# Design review: a minibinder for a Stentor coeruleus PX domain-containing protein

The starting design was an 88-residue minibinder with three helices, the first two of which lay against a largely helical surface of the target, a PX domain-containing protein from Stentor coeruleus. All structures and binding effects described here were predicted, not measured, and may be mistaken.

Target sequence: MEIHIPSYREIEHGKKSFIVYRIEVSFREWRNIIEKRYSEFVELHEVMKLIQKIIKKPIPSLPPHKSFKSLLSKLSQEDLEERRSDLENYLRALEISPCAKHSKFFPEFVSLPLRFRDDWALGFNDEGN

Starting binder sequence: MTEEEVRELVKEAYIEYNAERRLIRRGKFKLGKKEEEEFEKEYPAIQKVAAQFFTKEEREQFERIAELYSEYLEKLERRKRRRRRRRR

A model of the two together, with the target as the first chain:
């Protein structure tokens, strides 16, 4: 599966705003574009950490929460670019992990159609290669 | 690791988390502050993970097993406390 996070954008909703990261995913003839907030990566990671604890297979580290300085102010463009790059690397590393392949959470996160799930998981798992 | 092996490990974890929650809710087991924070994250996570592997009916069966397991664990702790008192 090929994964790329080329950009991010700010979404304003009333008086609040938040950053979404554009995720471009491809597998065989299938292509998809989705947008996810950092908090959605955190939710995925919490489940992956539990699966790691259960099956004892490694997963990548999630890019850190906002630093103490970032909590006092909005993230800079440099901080956002760093996070974009780190989240891209995170998903690429997670995609090949046994924890991602033994559960439905990763394919659901990228909206991989059910018809491709087995080909992605069974044909490319670490034990079957 | 096979799908069957993963399912069995998830079942075991689901039962253990539910038994522990029952003991905590009844005041029979107390976590330190750090462990409590981790449990508050992990308990909802195991619900989601188990739902991906097992039907609602299967999870309800495992919860009944967790109840029995929590009762067993409570009995073991009472046995340990009685032994310590007799040695005093």
């Amino acid at each position: 599966m090929e994964i790329h996070i080329p950009s991010y954008r700010e979404i304003e909703h009333g008086k609040k705003s938040f950053i979404v990261y554009r995720i471009e995913v491809s597998f065989r003839e299938w292509r998809n574009i989705i947008e996810k907030r950092y908090s959605e990566f955190v939710e995925l990671h919490e489940v992956m950490k539990l699966i790691q604890k259960i099956i004892k297979k490694p997963i990548p580290s999630l890019p850190p929460h906002k630093s103490f300085k970032s909590l006092l102010s909005k993230l800079s463009q440099e901080d956002l670019e760093e996070r974009r790059s780190d989240l891209e690397n995170y998903l690429r590393a997670l995609e090949i992990s046994p924890c991602a392949k033994h559960s439905k959470f990763f394919p659901e996160f990228v909206s991989l159609p059910l018809r491709f799930r087995d080909d992605w998981a069974l044909g490319f798992n670490d034990e079957g290669n | 690791m096979t799908e069957e092996e993963v399912r069995e490990l998830v079942k075991e974890a689901y039962i253990e988390y539910n038994a522990e929650r029952r003991l905590i809710r009844r005041g029979k087991f107390k976590l330190g502050k750090k462990e409590e924070e981790e449990f508050e994250k992990e308990y909802p996570a195991i619900q989601k993970v188990a739902a991906q592997f097992f039907t609602k009916e299967e999870r309800e069966q495992f919860e009944r097993i967790a109840e029995l397991y929590s009762e067993y664990l409570e009995k073991l702790e009472r046995r340990k406390r009685r032994r310590r008192r007799r040695r005093r």

From the binder's N-terminus and helix 1, M1, V6 and L9 gathered around target I55, with V6 also meeting target H102. Binder A13 rested on target I54, and binder Y17 on target L50. From helix 2, A45 and I46 also lay against target L50, V49 reached target I51 and F105, and K48 leaned on F105. Polar contacts flanked this hydrophobic patch. Binder E42 formed a salt bridge with target K53, while binder Q52 lay against target K104 and F105 and hydrogen-bonded to the K104 backbone.

Each candidate was built on the working design, meaning the best so far, and compared with it. All replacements were in the binder.

## 1. P44→K and V49→I

Together, P44→K and V49→I in helix 2 were predicted to destabilize the complex severely. Binder P44 had made no lasting target contact, whereas V49 had sat against target I51 and F105. The candidate could not be placed reliably on the target, so there were no new contacts to show which replacement mattered. The starting design was retained.

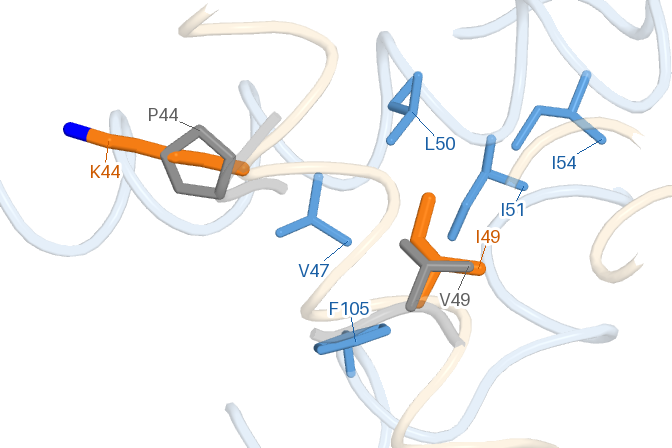
V49→I and P44→K overlaid on the earlier pose near target V47, L50, I51 and F105, with old side chains gray, new ones orange and target residues blue. Throughout, dashed lines are the polar contacts of just the one model drawn; the description keeps to bonds found in a majority of the models.

## 2. F29→L and Q52→E

Combining F29→L with Q52→E left the expected affinity about the same, and neither was kept. Loop position 29 had no steady contact with either side chain. In helix 2, glutamate preserved the hydrogen bond to the target K104 backbone and lay against S103 and K104 instead of K104 and F105. Binder E42 also settled against target K53. The similar shapes of glutamine and glutamate may explain the even trade.

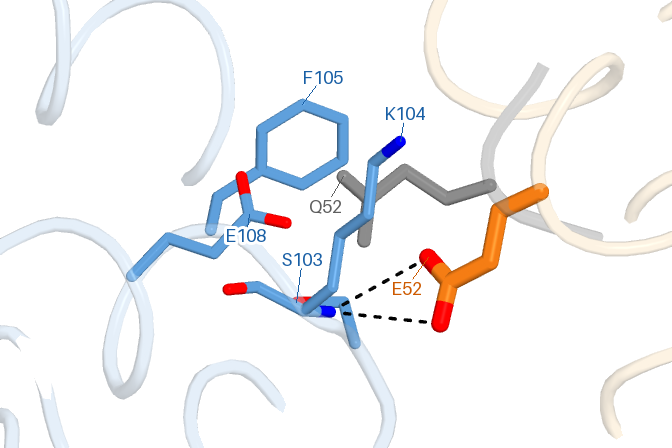
Q52→E beside target S103, K104, F105 and E108.

## 3. A45→I and R86→F

The candidate with A45→I and R86→F was far superior by the score and became the working design. In helix 2, alanine had reached only target L50, while isoleucine extended across E46, V47 and L50. Position 86, in helix 3, engaged the target neither before nor after. Burying more hydrophobic surface under a larger, branched side chain was a plausible explanation, although the two replacements were not tested separately.

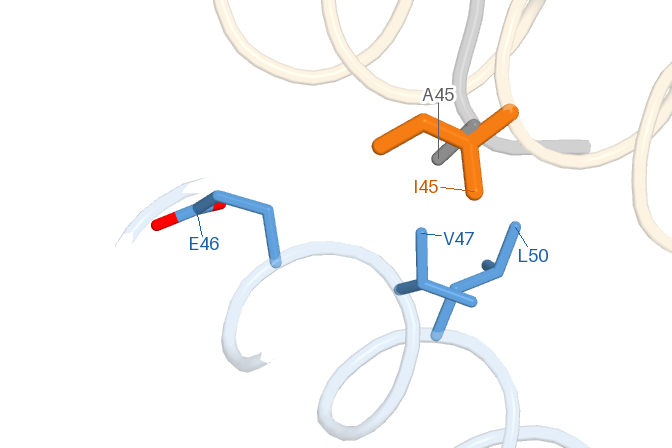
A45→I beside target E46, V47 and L50.

## 4. Y17→E, E42→P and I46→V

Introducing Y17→E, E42→P and I46→V was expected to reduce affinity sharply, and the set was discarded. All three original residues had touched target L50, and E42 had also paired with target K53. No dependable binding arrangement emerged afterward. Glutamate at 17 may have brought charge too near a hydrophobic surface, while proline at 42 could not form the salt bridge and may have distorted helix 2.

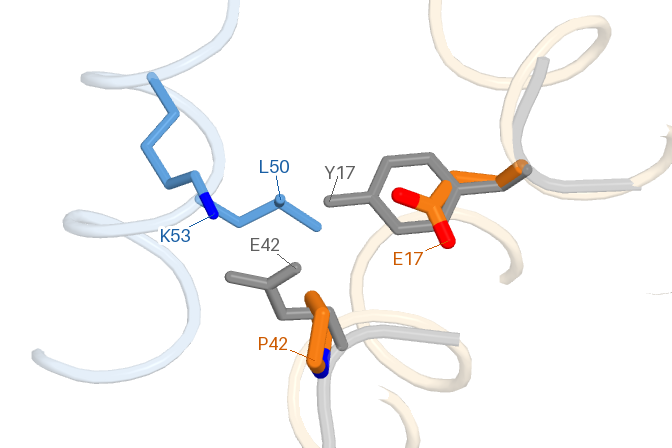
E42→P and Y17→E superimposed on the earlier pose, with target L50 and K53.

## 5. I46→T, V49→I and F53→A

With I46→T, V49→I and F53→A, all in helix 2, the binder was far inferior by the score, so the working design stood. Previously I46 had met target L50, V49 had met target I51 and F105, and F53 had only grazed target H102. The new binding position was uncertain. Threonine and alanine both removed hydrophobic bulk, which might have supported the interface or the binder's own fold, but no single cause could be identified.

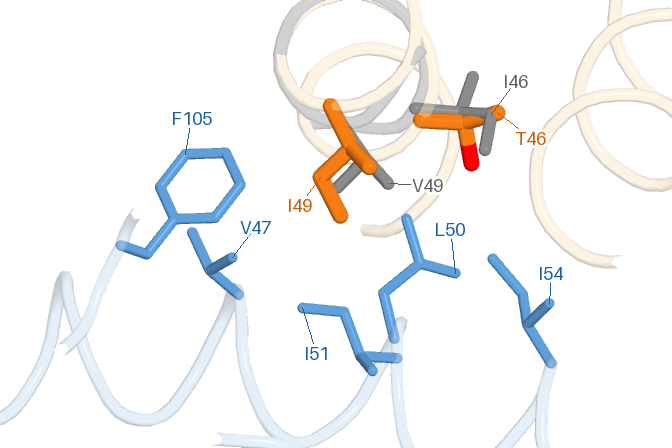
V49→I and I46→T laid over the earlier pose, near target V47, L50, I51, I54 and F105.

## 6. I45→M, V49→I and F53→K

A large destabilization of the complex was predicted for I45→M, V49→I and F53→K, and none was adopted. Binder I45 had covered target E46, V47 and L50, next to the contacts of binder V49, but this candidate had no trustworthy placement. Flexible methionine may have fitted that surface less well. Like the previous candidate, this one also lost F53, hinting at a role beyond its faint contact with target H102, though the accompanying replacements left that unproven.

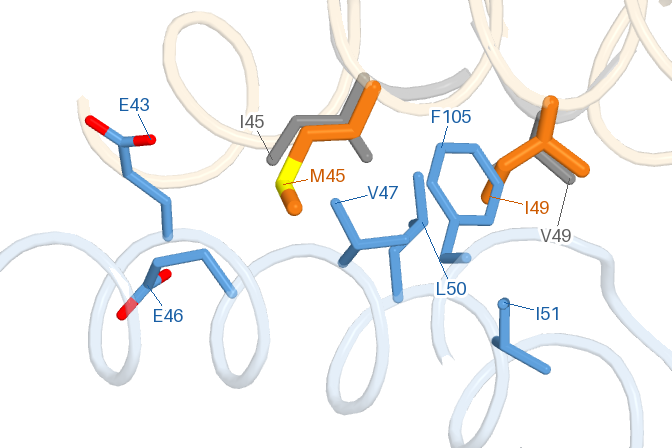
I45→M and V49→I overlaid on the earlier pose, with target E46, V47, L50, I51 and F105.

## 7. I46→V and Q52→E

The pairing of I46→V and Q52→E was about level with the working design by the score and was not carried forward. Valine, though smaller, still reached target L50. Binder E52 kept glutamine's packing and backbone hydrogen bond at target K104, adding contact with S103 and a salt bridge to R117. The extra contacts brought no evident net benefit, perhaps because an exposed ion pair must compete with water.

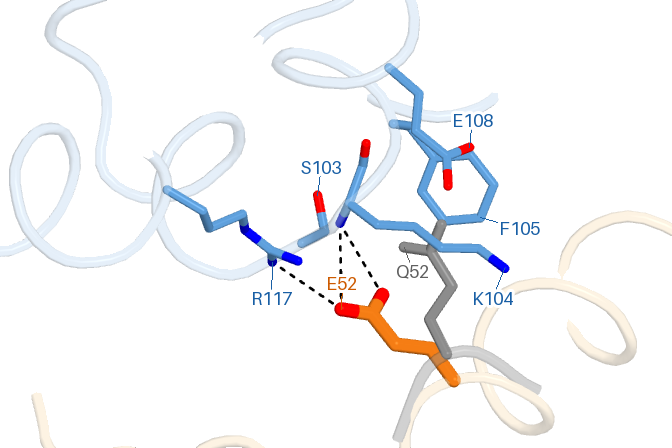
Q52→E among target S103, K104, F105, E108 and R117.

## 8. V49→I, Q52→E and R87→E

Taken together, V49→I, Q52→E and R87→E were expected to enhance affinity, and all three entered the working design. Isoleucine at 49 retained target I51 and F105 while also reaching V47 and L50. Binder E52 again added target S103 and the salt bridge to R117, and position 87 in helix 3 remained without a steady partner.

Fuller hydrophobic packing and charge pairing could both have contributed, but no replacement was isolated. The result did show that I49 could be accommodated, so its presence in candidates 1, 5 and 6 had been weak evidence against it.

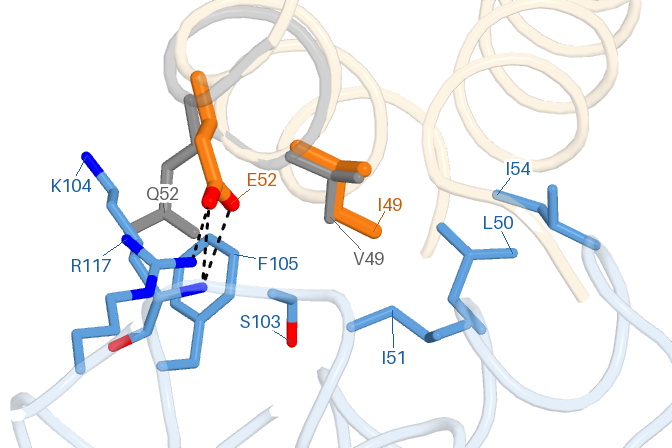
Q52→E and V49→I with target L50, I51, S103, K104, F105 and R117.

## 9. E3→R and L76→E

The replacements E3→R and L76→E were predicted to stabilize the complex, and both were kept. Neither original residue had held a steady target contact, and E76 in helix 3 gained none. The new R3, in helix 1, sat near target R117, where two positive charges would ordinarily repel. The contacts did not explain this gain.

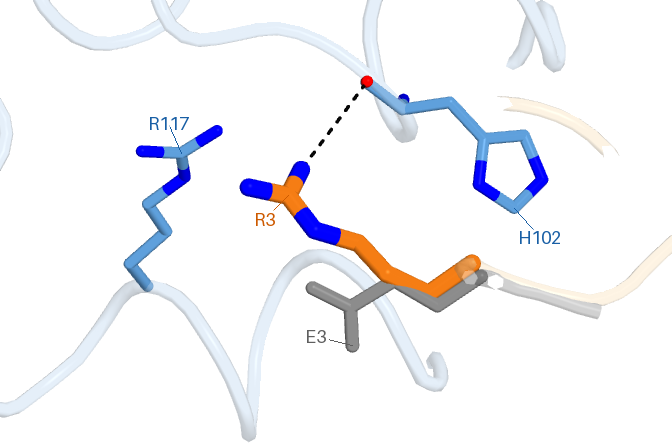
E3→R near target H102 and R117.

## 10. Y17→I, R25→K and F62→Y

A binder carrying Y17→I, R25→K and F62→Y was inferior by the score and was set aside. Tyrosine at 17 had rested on target L50, a contact the shorter isoleucine did not maintain. Positions 25 in helix 1 and 62 in helix 3 stayed out of the interface. Elsewhere, binder I46 gained packing against L50, while binder K41 lost a salt bridge to target E46. The losses may have outweighed that compensation.

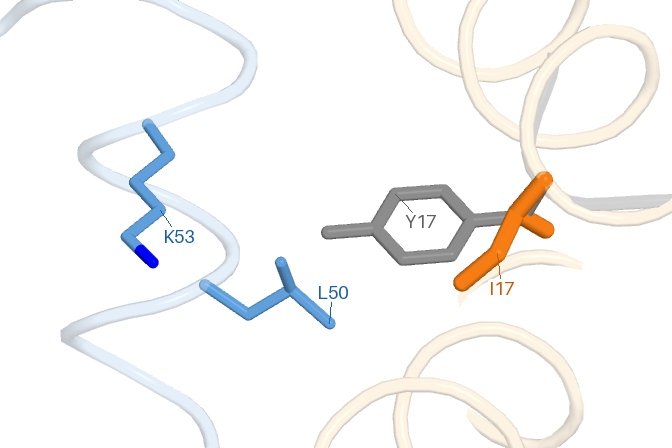
Y17→I with target L50 and K53.

## 11. V6→D and I46→L

Affinity was expected to fall steeply with V6→D and I46→L, so both were dropped. Aspartate at 6 stayed against target I55 and H102 and even added a hydrogen bond to H102. Position 46 only brushed target L50 and I54 with either side chain. However, the backbone hydrogen bond from binder M1 to target H102 disappeared, as did the contacts of binder Y17 with target L50 and binder I49 with target V47. One reading was that a carboxylate was costly to bury beside I55 and unsettled the wider interface.

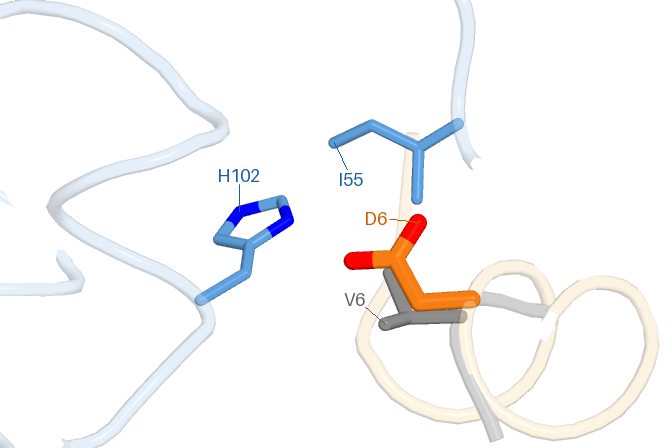
V6→D beside target I55 and H102.

## 12. Y17→I, F62→Y and K80→N

The combination of Y17→I, F62→Y and K80→N was predicted to destabilize the complex, leaving the working design in place. Position 17 again lost its hold on target L50, while positions 62 and 80 in helix 3 had no regular target partners before or after. Binder I46 picked up contact with target I54, apparently too little to compensate.

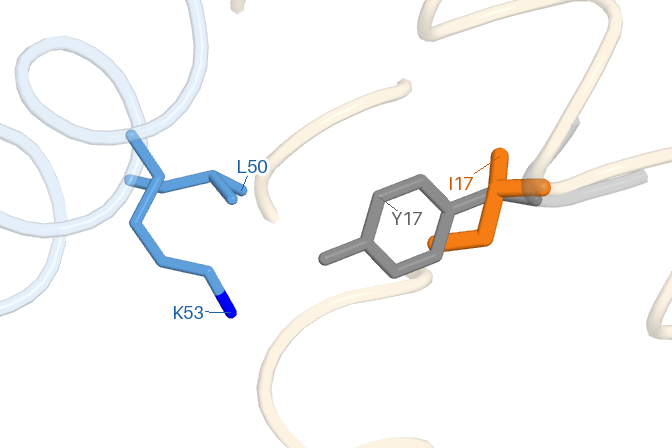
Y17→I near target L50 and K53.

## 13. R7→K and L68→E

Making R7→K in helix 1 and L68→E in helix 3 left the predicted stability of the complex essentially unchanged. Neither position engaged the target with its old or new side chain, which probably explained why even exchanging leucine for a charged residue mattered little. Neither replacement was retained.

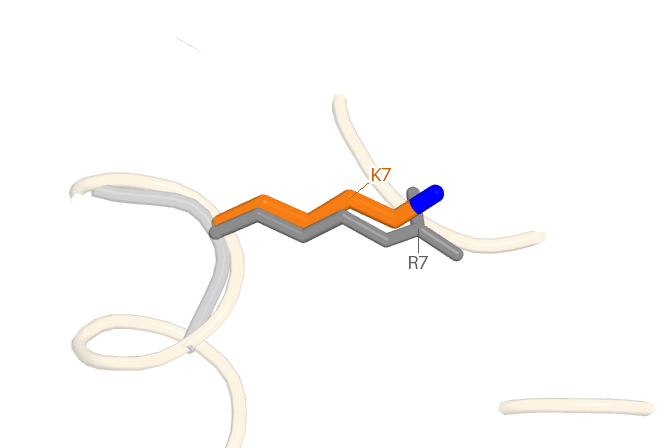
R7→K, with no target residue near enough to be drawn.

## 14. Y17→I and Y69→F

Pairing Y17→I with Y69→F was expected to reduce affinity, and the candidate was passed over. Position 69 in helix 3 lay outside the interface in both forms. The contact between position 17 and target L50 vanished once more, although binder I46 gained one there. Y17→I was never tested alone, but similar declines with different companions suggested that the reach of the aromatic ring was useful.

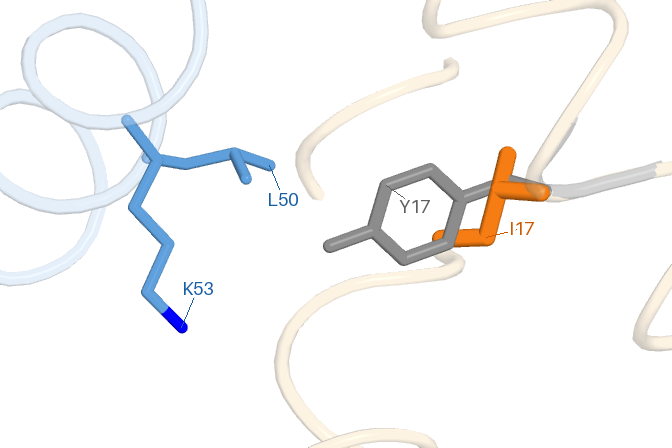
Y17→I shown alongside target L50 and K53.

## 15. L9→R and K48→S

By the score, L9→R with K48→S was far inferior, and neither went forward. Leucine in helix 1 had rested on target I55. Arginine spread across target I54, I55 and K56 and hydrogen-bonded to the I55 backbone. In helix 2, serine exchanged lysine's packing on target F105 for a hydrogen bond to K104, and binder I49 lost touch with target V47. The new hydrogen bonds may have been poor payment for uncovering part of F105 and placing a positive charge beside hydrophobic residues and a lysine.

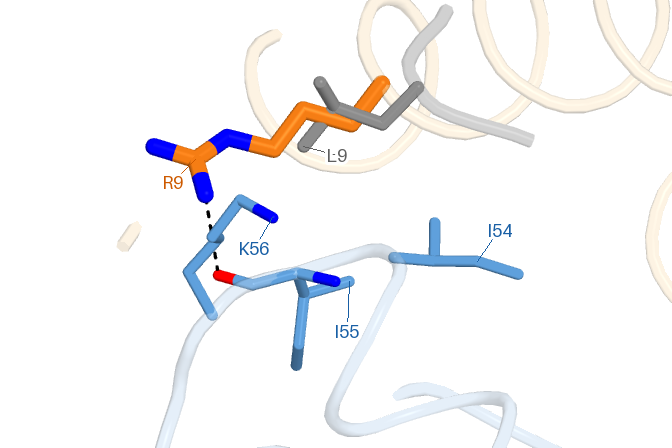
L9→R beside target I54, I55 and K56.

## 16. Y17→P and E52→F

The pair Y17→P and E52→F was predicted to destabilize the complex greatly and was rejected. Binder Y17 had covered target L50, while E52 had lain against target S103 and K104, bonded to the K104 backbone and paired with R117. No reliable bound arrangement was found. Proline could have disrupted helix 1, and a phenylalanine side chain could supply neither polar interaction, so either replacement might have been responsible.

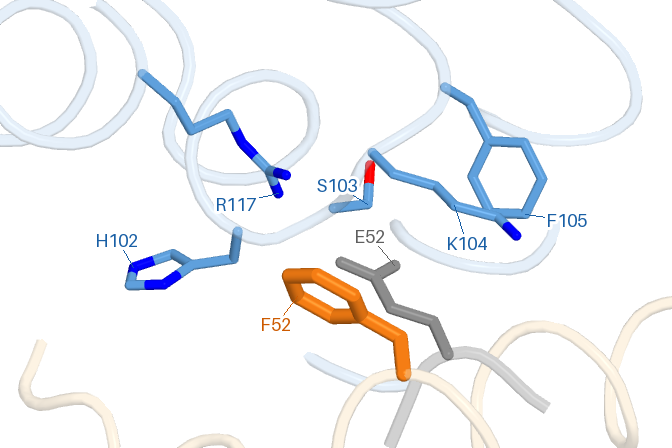
E52→F with target H102, S103, K104, F105 and R117.

## 17. V10→L, I45→F and E52→Y

A large reduction in affinity was expected from V10→L, I45→F and E52→Y, so the working design was unchanged. Binder V10 in helix 1 had only skimmed target I54, whereas I45 had fitted against target E46, V47 and L50, and E52 had held target K104 and R117. The candidate's position on the target was unresolved. All three side chains grew, making crowding a possible cause, along with the loss of the negative charge at 52.

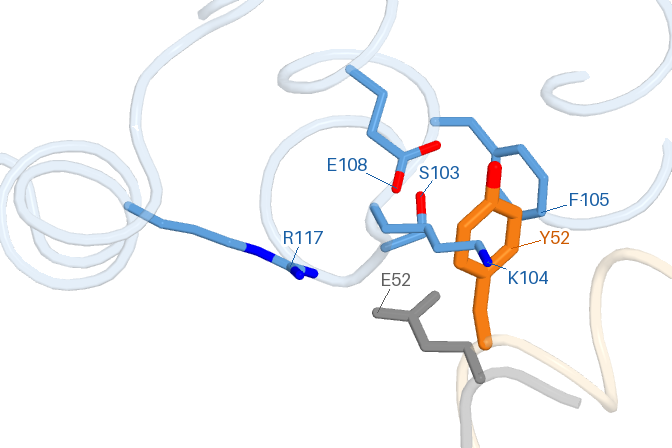
E52→Y superimposed on the earlier pose, near target S103, K104, F105, E108 and R117.

## 18. G32→S and E36→K

With G32→S in a loop and E36→K in helix 2, the candidate was comparable to the working design by the score and was not adopted. Neither position made a persistent target contact before or after, consistent with the lack of effect even from a charge reversal.

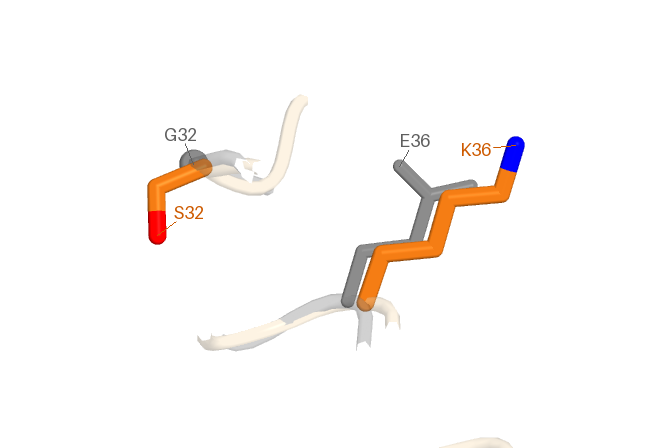
G32→S and E36→K, with no target residue close enough to appear.

## The final design and the target's preferences

The best design overall was candidate 9, which was far superior to the start by the score. It carried A45→I and R86→F from candidate 3, V49→I, Q52→E and R87→E from candidate 8, and its own E3→R and L76→E. Its interface was predicted with confidence.

Final binder sequence: MTREEVRELVKEAYIEYNAERRLIRRGKFKLGKKEEEEFEKEYPIIQKIAAEFFTKEEREQFERIAELYSEYLEKEERRKRRRRRFER

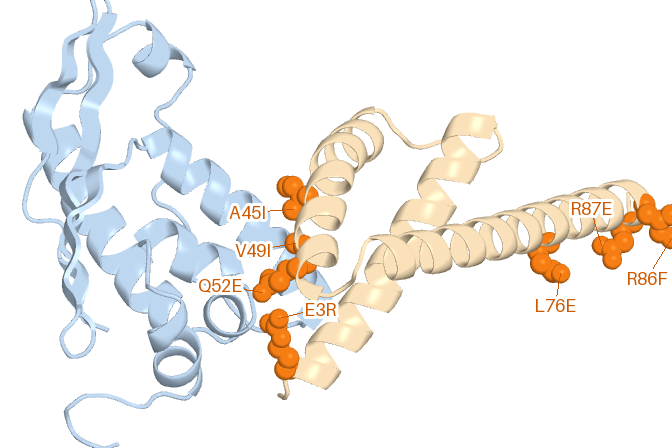
The whole final complex, with the target pale blue, the binder pale orange and side chains that differ from the start as orange spheres.

The predictions favored broad hydrophobic coverage of target V47, L50, I51, I54, I55 and F105. On binder helix 2, that meant branched aliphatic side chains at 45 and 49, both isoleucine in the best design, with the long chain of K48 against target F105. On helix 1, it meant nonpolar V6 and L9 joining M1 around target I55, A13 against target I54, and an aromatic Y17 reaching target L50.

Around that patch, the favored design placed complementary charges: binder E38 and E42 by target K53, binder K41 by target E46, and binder E52 by target R117. Glutamine and glutamate appeared about equally suitable at 52, where both hydrogen-bonded to the target K104 backbone. The contacts offered no rule for positions 3, 76, 86 or 87.

The predictions disfavored candidates that put charge at binder positions 6 or 9, shortened Y17 or K48, introduced proline at 17 or 42, placed aromatic rings at 45 or 52, or removed F53. Because these replacements came in combinations, each caution remained an inference. Overall, the predictions favored keeping the hydrophobic patch covered over adding hydrogen bonds at its expense.